# Nanobody design against a MEKHLA domain-containing protein

Target: MESRGVTKEPWLAPDVVAWCRLVLNSYRRWVGGELIERHGSPEAQACALFAVPCVVVTHGAGADPMLTYGNRTALTLFETTWDELRRMPSRLTAEPVNQAERAQMLARAAAHGYIADYRGIRISATGRRFLVEDATVWNVVTPDGAHVGQAATFSTWRFLAREAIVYGDGPETTG

Starting nanobody, numbered sequentially: QVQLQESGGGLVQPGGSLRLSCAASGTSIKLSAMGWYRQAPGKERELVASIGIFGRTNYAESVEGRFTISRDNVKNTLYLQMNSLKPEDTAMYYCRDYFYGSWGQGTQVTVSS

Every structure and binding effect described here is predicted by computation, not measured.

## Candidate 1

Does I53Y + Y98F cost any predicted binding against the reference (the best design so far, here the starting nanobody)?

Yes, a great deal. In the reference, CDR2's Ile53 packs against target Ala125 and shares a backbone hydrogen bond with it, while CDR3's Tyr98 rests on target Gly127. The candidate has no reliable pose. Either the added bulk or the missing hydroxyl could be responsible.

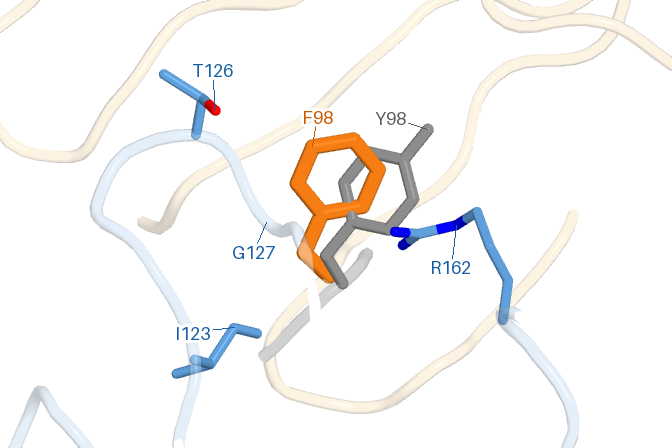
Y98F near target Thr126, Gly127 and Arg162, with the old side chain gray, the new one orange and target residues blue. In every panel, a dashed line is a polar contact in that particular model; the discussion ignores those that don't recur across predictions.

## Candidate 2

Quick check on F54K: predicted gain, loss or wash?

A large loss. CDR2's Phe54 lies against target Glu84, Met88 and Ala125, and with lysine no convincing complex forms. Although lysine could in principle pair with that glutamate, ring packing seems to matter more.

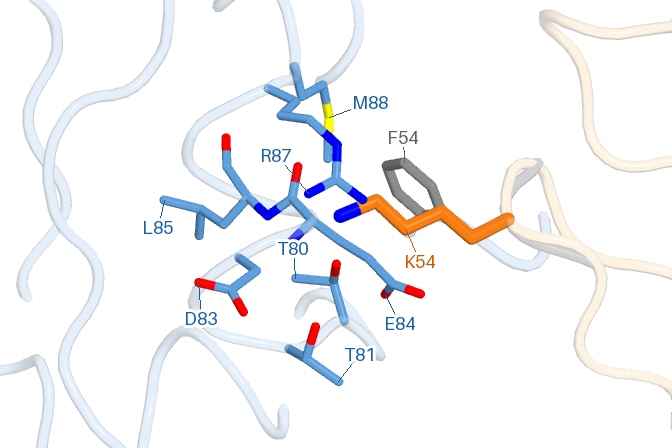
F54K, laid onto the earlier pose, near target Glu84, Arg87 and Met88.

## Candidate 3

Does R56K + G101R make this a better binder in the model?

Yes, and it becomes the reference. CDR2's Arg56 has a salt bridge to target Glu84 and a hydrogen bond to the Glu79 backbone, whereas lysine only grazes target Thr126. In CDR3, Gly101 has no steady contact, but arginine packs and forms a salt bridge with target Glu95, despite the like charge of target Arg129 nearby. That new pairing plausibly drives the gain, though neither swap is tested alone.

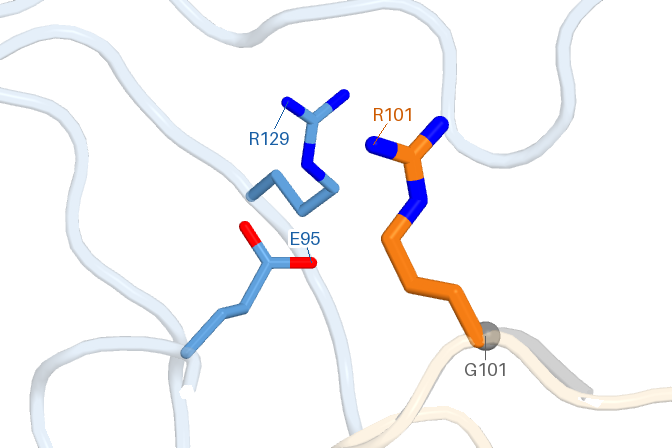
G101R with target Glu95 and Arg129.

## Candidate 4

What is the net predicted effect of Y100Q?

A heavy loss. CDR3's Tyr100 packs against target Pro96, and glutamine leaves the pose uncertain. Aromatic rings stack well on proline, offering a flat face that a flexible amide probably cannot replace.

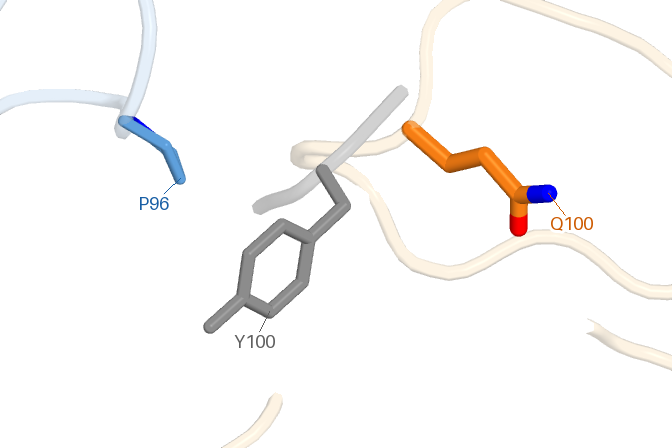
Y100Q beside target Pro96.

## Candidate 5

Is there a predicted binding cost to F54W + Y98A?

Yes, a steep one. The binder's Phe54, beside target Glu84, Met88 and Ala125, grows larger, while its Tyr98 loses the ring covering target Gly127. No dependable pose remains. Crowding at one site or a gap at the other could explain this.

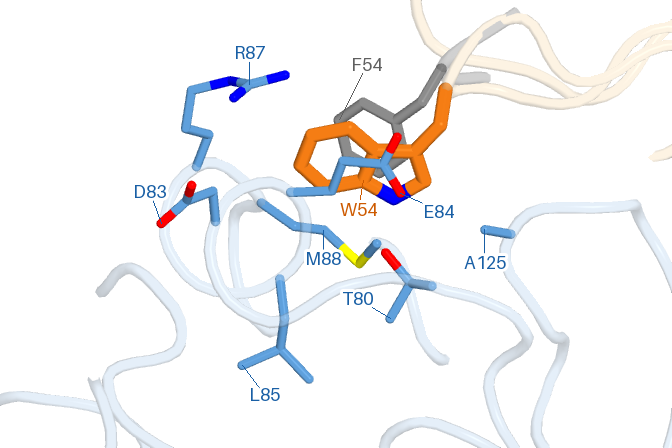
F54W, laid onto the earlier pose, near target Glu84, Met88 and Ala125.

## Candidate 6

Is I53W + F99V a gain, a loss or a wash in the model?

A large loss, with no trustworthy pose. Tryptophan adds bulk where the binder's Ile53 meets target Ala125. Valine removes the ring that CDR3's Phe99 sets against target Leu92, Glu95 and Pro96. Either could spoil the fit.

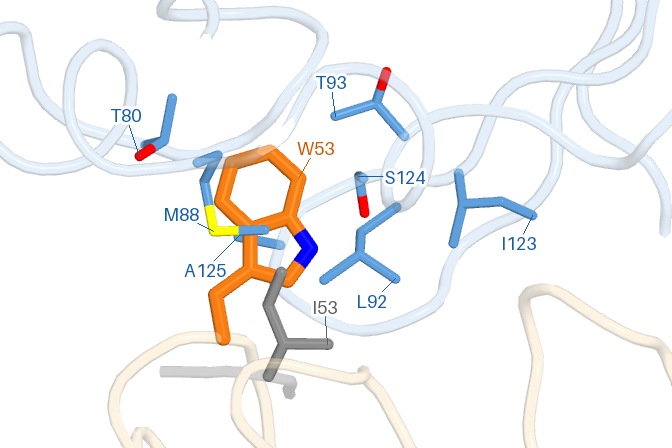
I53W among target Met88, Leu92 and Ala125.

## Candidate 7

Is K56H + Y98W expected to make a better binder?

No, a far worse one, and its placement is unresolved. The binder's Lys56 only brushes target Thr126, so it has little contact to lose. That casts suspicion on the larger ring replacing Tyr98 against target Gly127, without clearing the histidine.

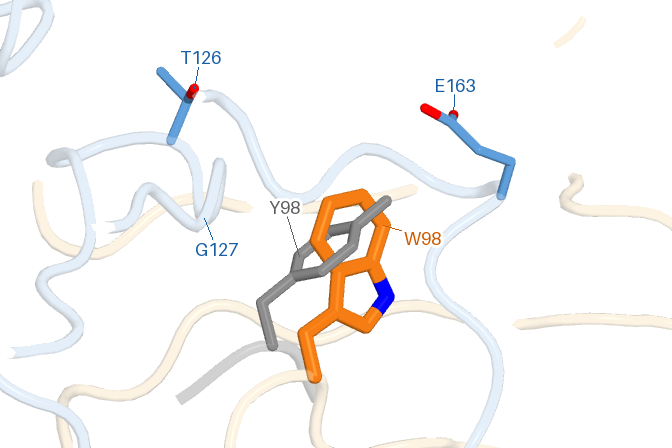
Y98W near target Thr126, Gly127 and Glu163.

## Candidate 8

Where does L31F + I53M leave predicted binding overall?

At a net gain, so both swaps carry forward. CDR1's Leu31 scarcely reaches target Leu92, while phenylalanine packs against it. The binder's Met53 keeps the packing and backbone hydrogen bond with target Ala125 and adds Met88, which the binder's Phe54 gives up. Fuller coverage of this hydrophobic patch is the likely benefit.

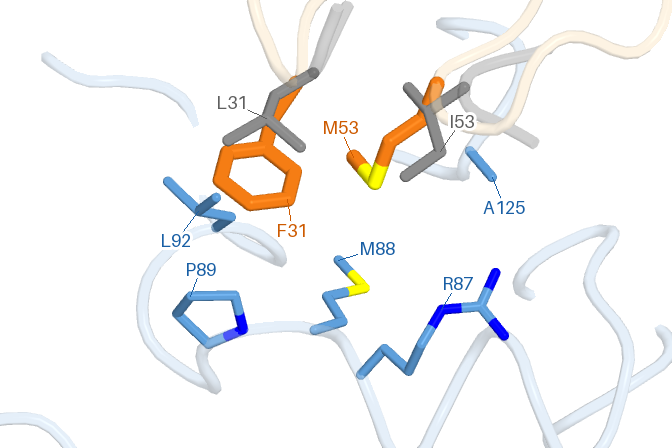
L31F + I53M near target Met88, Leu92 and Ala125.

## Candidate 9

Does F99I sacrifice any predicted binding?

Yes, a lot. The binder's Phe99 now spans target Leu92, Glu95, Pro96 and Ile123, and isoleucine keeps only the last two. The pose shifts, and framework Tyr37 loses its hydrogen bond to target Glu163. Being hydrophobic is apparently not enough here without the ring's reach.

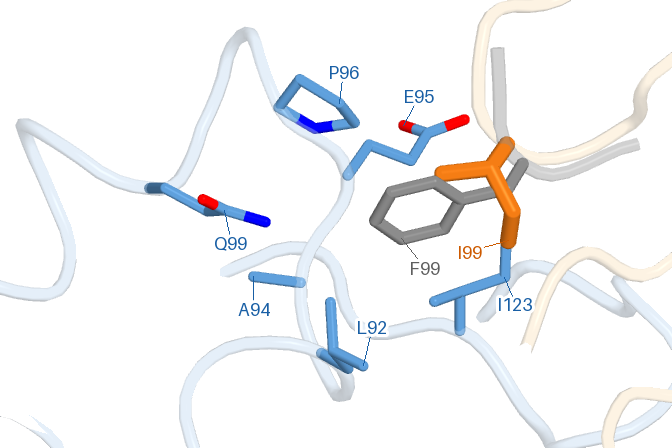
F99I among target Leu92, Glu95, Pro96 and Ile123.

## Candidate 10

How does the model call M53V: gain, loss or wash?

A wash, and the reference keeps Met53. Valine drops the contact with target Met88 but retains the packing and backbone hydrogen bond with Ala125. Reaching Met88 thus looks dispensable, which hints that the binder's Phe31 supplies much of candidate 8's gain.

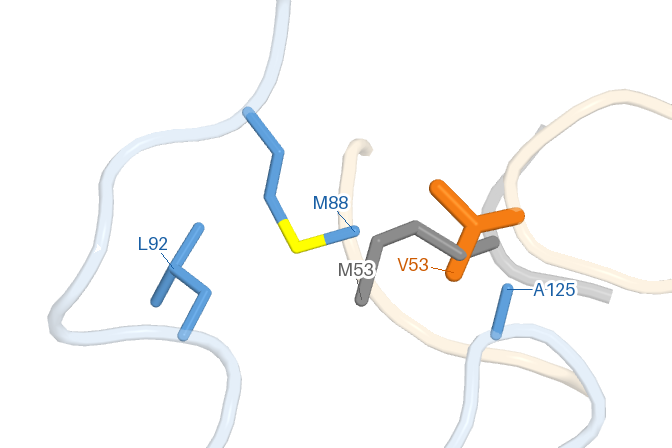
M53V near target Met88, Leu92 and Ala125.

## Candidate 11

Does Y100D improve the binder, as predicted?

No, it is much worse, with no credible pose. Aspartate replaces the ring on target Pro96 with a short, charged group that is costly to shield from water. Together with the glutamine result, this suggests that the proline needs a broad packing partner.

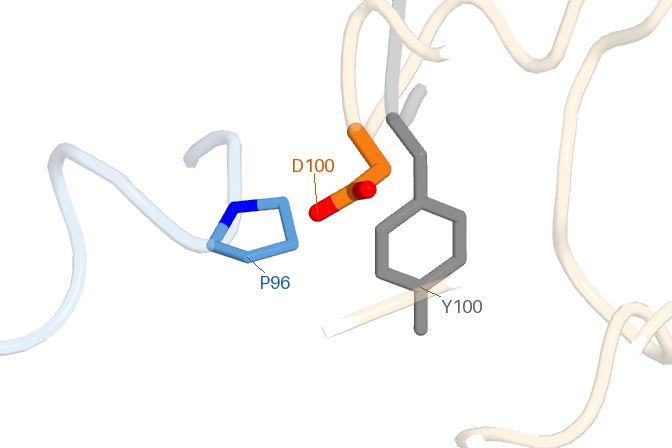
Y100D beside target Pro96.

## Candidate 12

What net change in modelled binding follows from N58E?

A gain, and this candidate becomes the reference. Neither asparagine nor glutamate at this CDR2 position holds a steady contact, so the contacts do not explain it. Longer-range attraction to the target's arginines is one possibility.

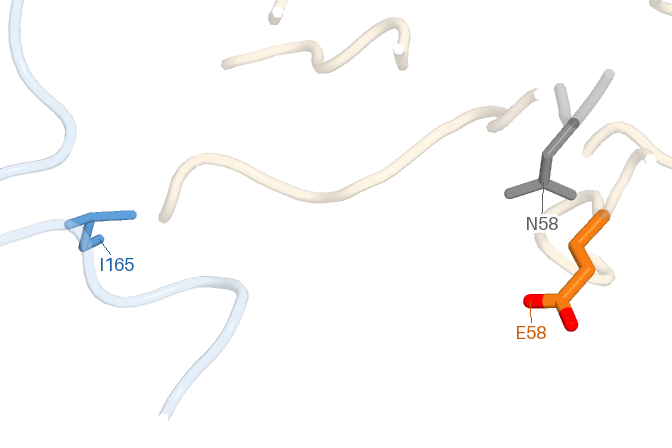
N58E with target Ile165.

## Candidate 13

Does Y98I + R101T come at a price in predicted binding?

Yes, a high one. The binder's Tyr98 by now packs on target Gly127 and Arg162. Isoleucine keeps Gly127 and adds a backbone hydrogen bond to Arg129, but loses Arg162. Threonine forfeits the salt bridge between binder Arg101 and target Glu95. As the pose moves, the binder's Met53 picks up target Leu92, while its Phe99 leaves Leu92 and Glu95. Either swap may contribute.

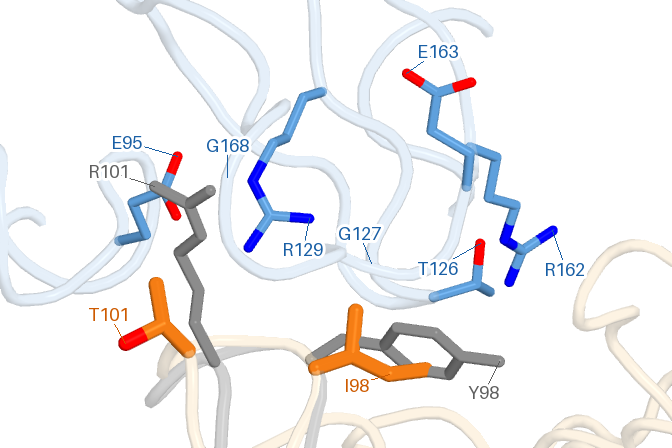
Y98I + R101T near target Glu95, Gly127, Arg129 and Arg162.

## Candidate 14

Quick check on R96Y: is the prediction a gain, a loss or a wash?

A large gain, giving a new reference. CDR3's Arg96 initially engages target Arg162 and Glu163, but by this stage has no steady contact. Tyrosine packs against target Glu163 and Ala164 and hydrogen-bonds to the Ala164 backbone. The binder's Arg101 also gains packing on Ala164, and its framework Trp103 packs on Glu163 and bonds to the Ala164 backbone. The ring seems to help seat this target loop against several binder residues at once.

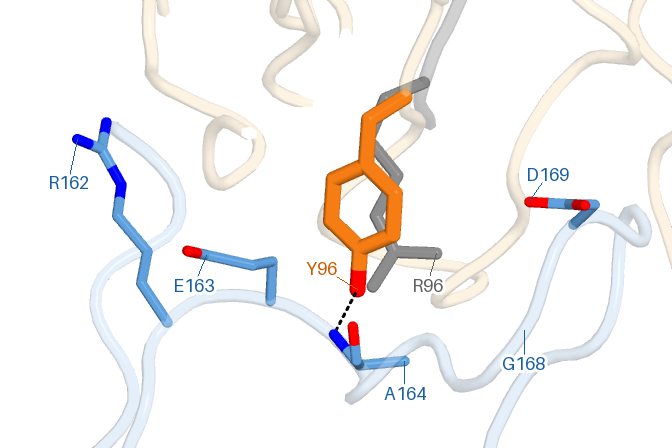
R96Y near target Arg162, Glu163 and Ala164.

## Candidate 15

Does the model find a better binder in F54H + Y98R?

No, a far worse one. The binder's His54 keeps target Glu84 and hydrogen-bonds to Thr80, but loses Ala125. Its Arg98 keeps target Gly127 and bonds to the Thr126 backbone, but leaves Arg162. The pose shifts, bringing binder Phe99 onto target Ala94. Binder Tyr96 loses its hydrogen bond, and binder Glu58 loses the salt bridges it makes in the reference with target Arg128 and Arg162. The new contacts apparently cannot repay these losses.

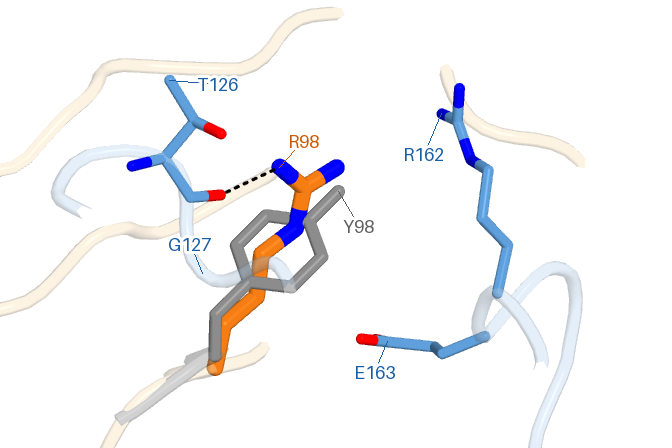
Y98R near target Thr126, Gly127 and Arg162.

## Candidate 16

What is the net effect of S50R + Y96R on computed binding?

A loss. CDR2's Ser50 hardly meets target Arg162, whereas arginine presses a like charge against it. The binder's Arg96 forms a salt bridge with target Asp169 but surrenders tyrosine's hold on Glu163 and Ala164. In the altered pose, binder Glu58 loses both salt bridges and binder Arg101 stops packing on target Glu95. Undoing candidate 14 probably hurts, and repulsion may add to it.

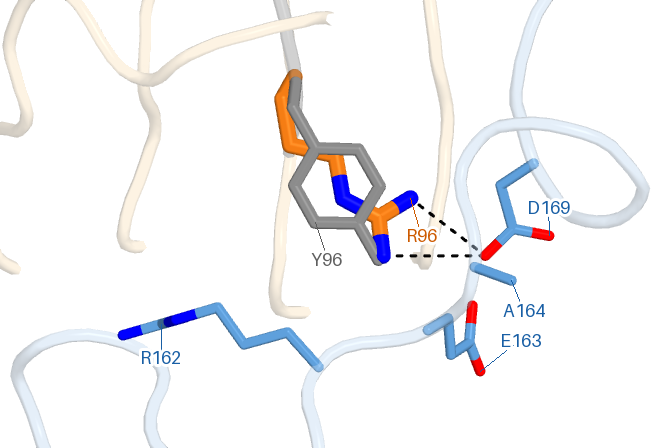
Y96R near target Glu163, Ala164 and Asp169.

## Candidate 17

Does F54N cost anything in predicted binding?

Yes, it does, so the reference stands. The binder's Phe54 packs against target Glu84 and Ala125, while the smaller, polar asparagine only skims these and Glu79. Lost packing is the likely cause, as with lysine.

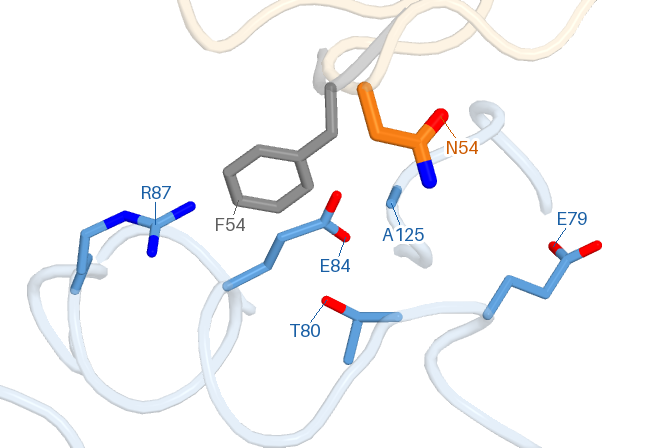
F54N near target Glu79, Glu84 and Ala125.

## What the target wants from a binder

The best design is candidate 14, which carries L31F + I53M + R56K + N58E + R96Y + G101R. It has a confidently modelled interface and is predicted to bind far better than the starting nanobody.

Final sequence: QVQLQESGGGLVQPGGSLRLSCAASGTSIKFSAMGWYRQAPGKERELVASIGMFGKTEYAESVEGRFTISRDNVKNTLYLQMNSLKPEDTAMYYCYDYFYRSWGQGTQVTVSS

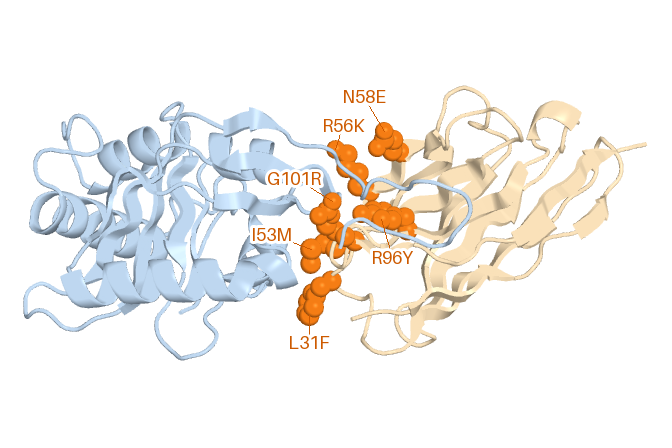
The final complex, with the target pale blue, the binder pale orange and side chains that differ from the start as orange spheres.

The predictions favor an aromatic CDR3: Tyr96 on target Glu163 and Ala164, Phe99 across target Leu92, Glu95, Pro96 and Ile123, and Tyr100 on target Pro96. Binder Tyr98, on target Gly127 and Arg162, also looks worth keeping, although it is only ever replaced alongside another swap. Framework Tyr37, Arg45 and Trp103 add contacts along the target loop from Glu163 to Val166.

In the other binder loops, they favor Phe31 against target Leu92, Phe54 against target Glu84 and Ala125, and a modest hydrophobic residue such as methionine or valine at position 53, with its backbone bonded to Ala125. The preferred charges are complementary, with binder Arg101 facing target Glu95 and binder Glu58 facing target Arg128 and Arg162.

The models argue against polar or charged replacements at binder positions 54 and 100, and against a smaller, branched side chain at 99. On the weaker evidence of paired swaps, they also discourage large rings at 53, tryptophan at 54, and added positive charge beside target Arg162.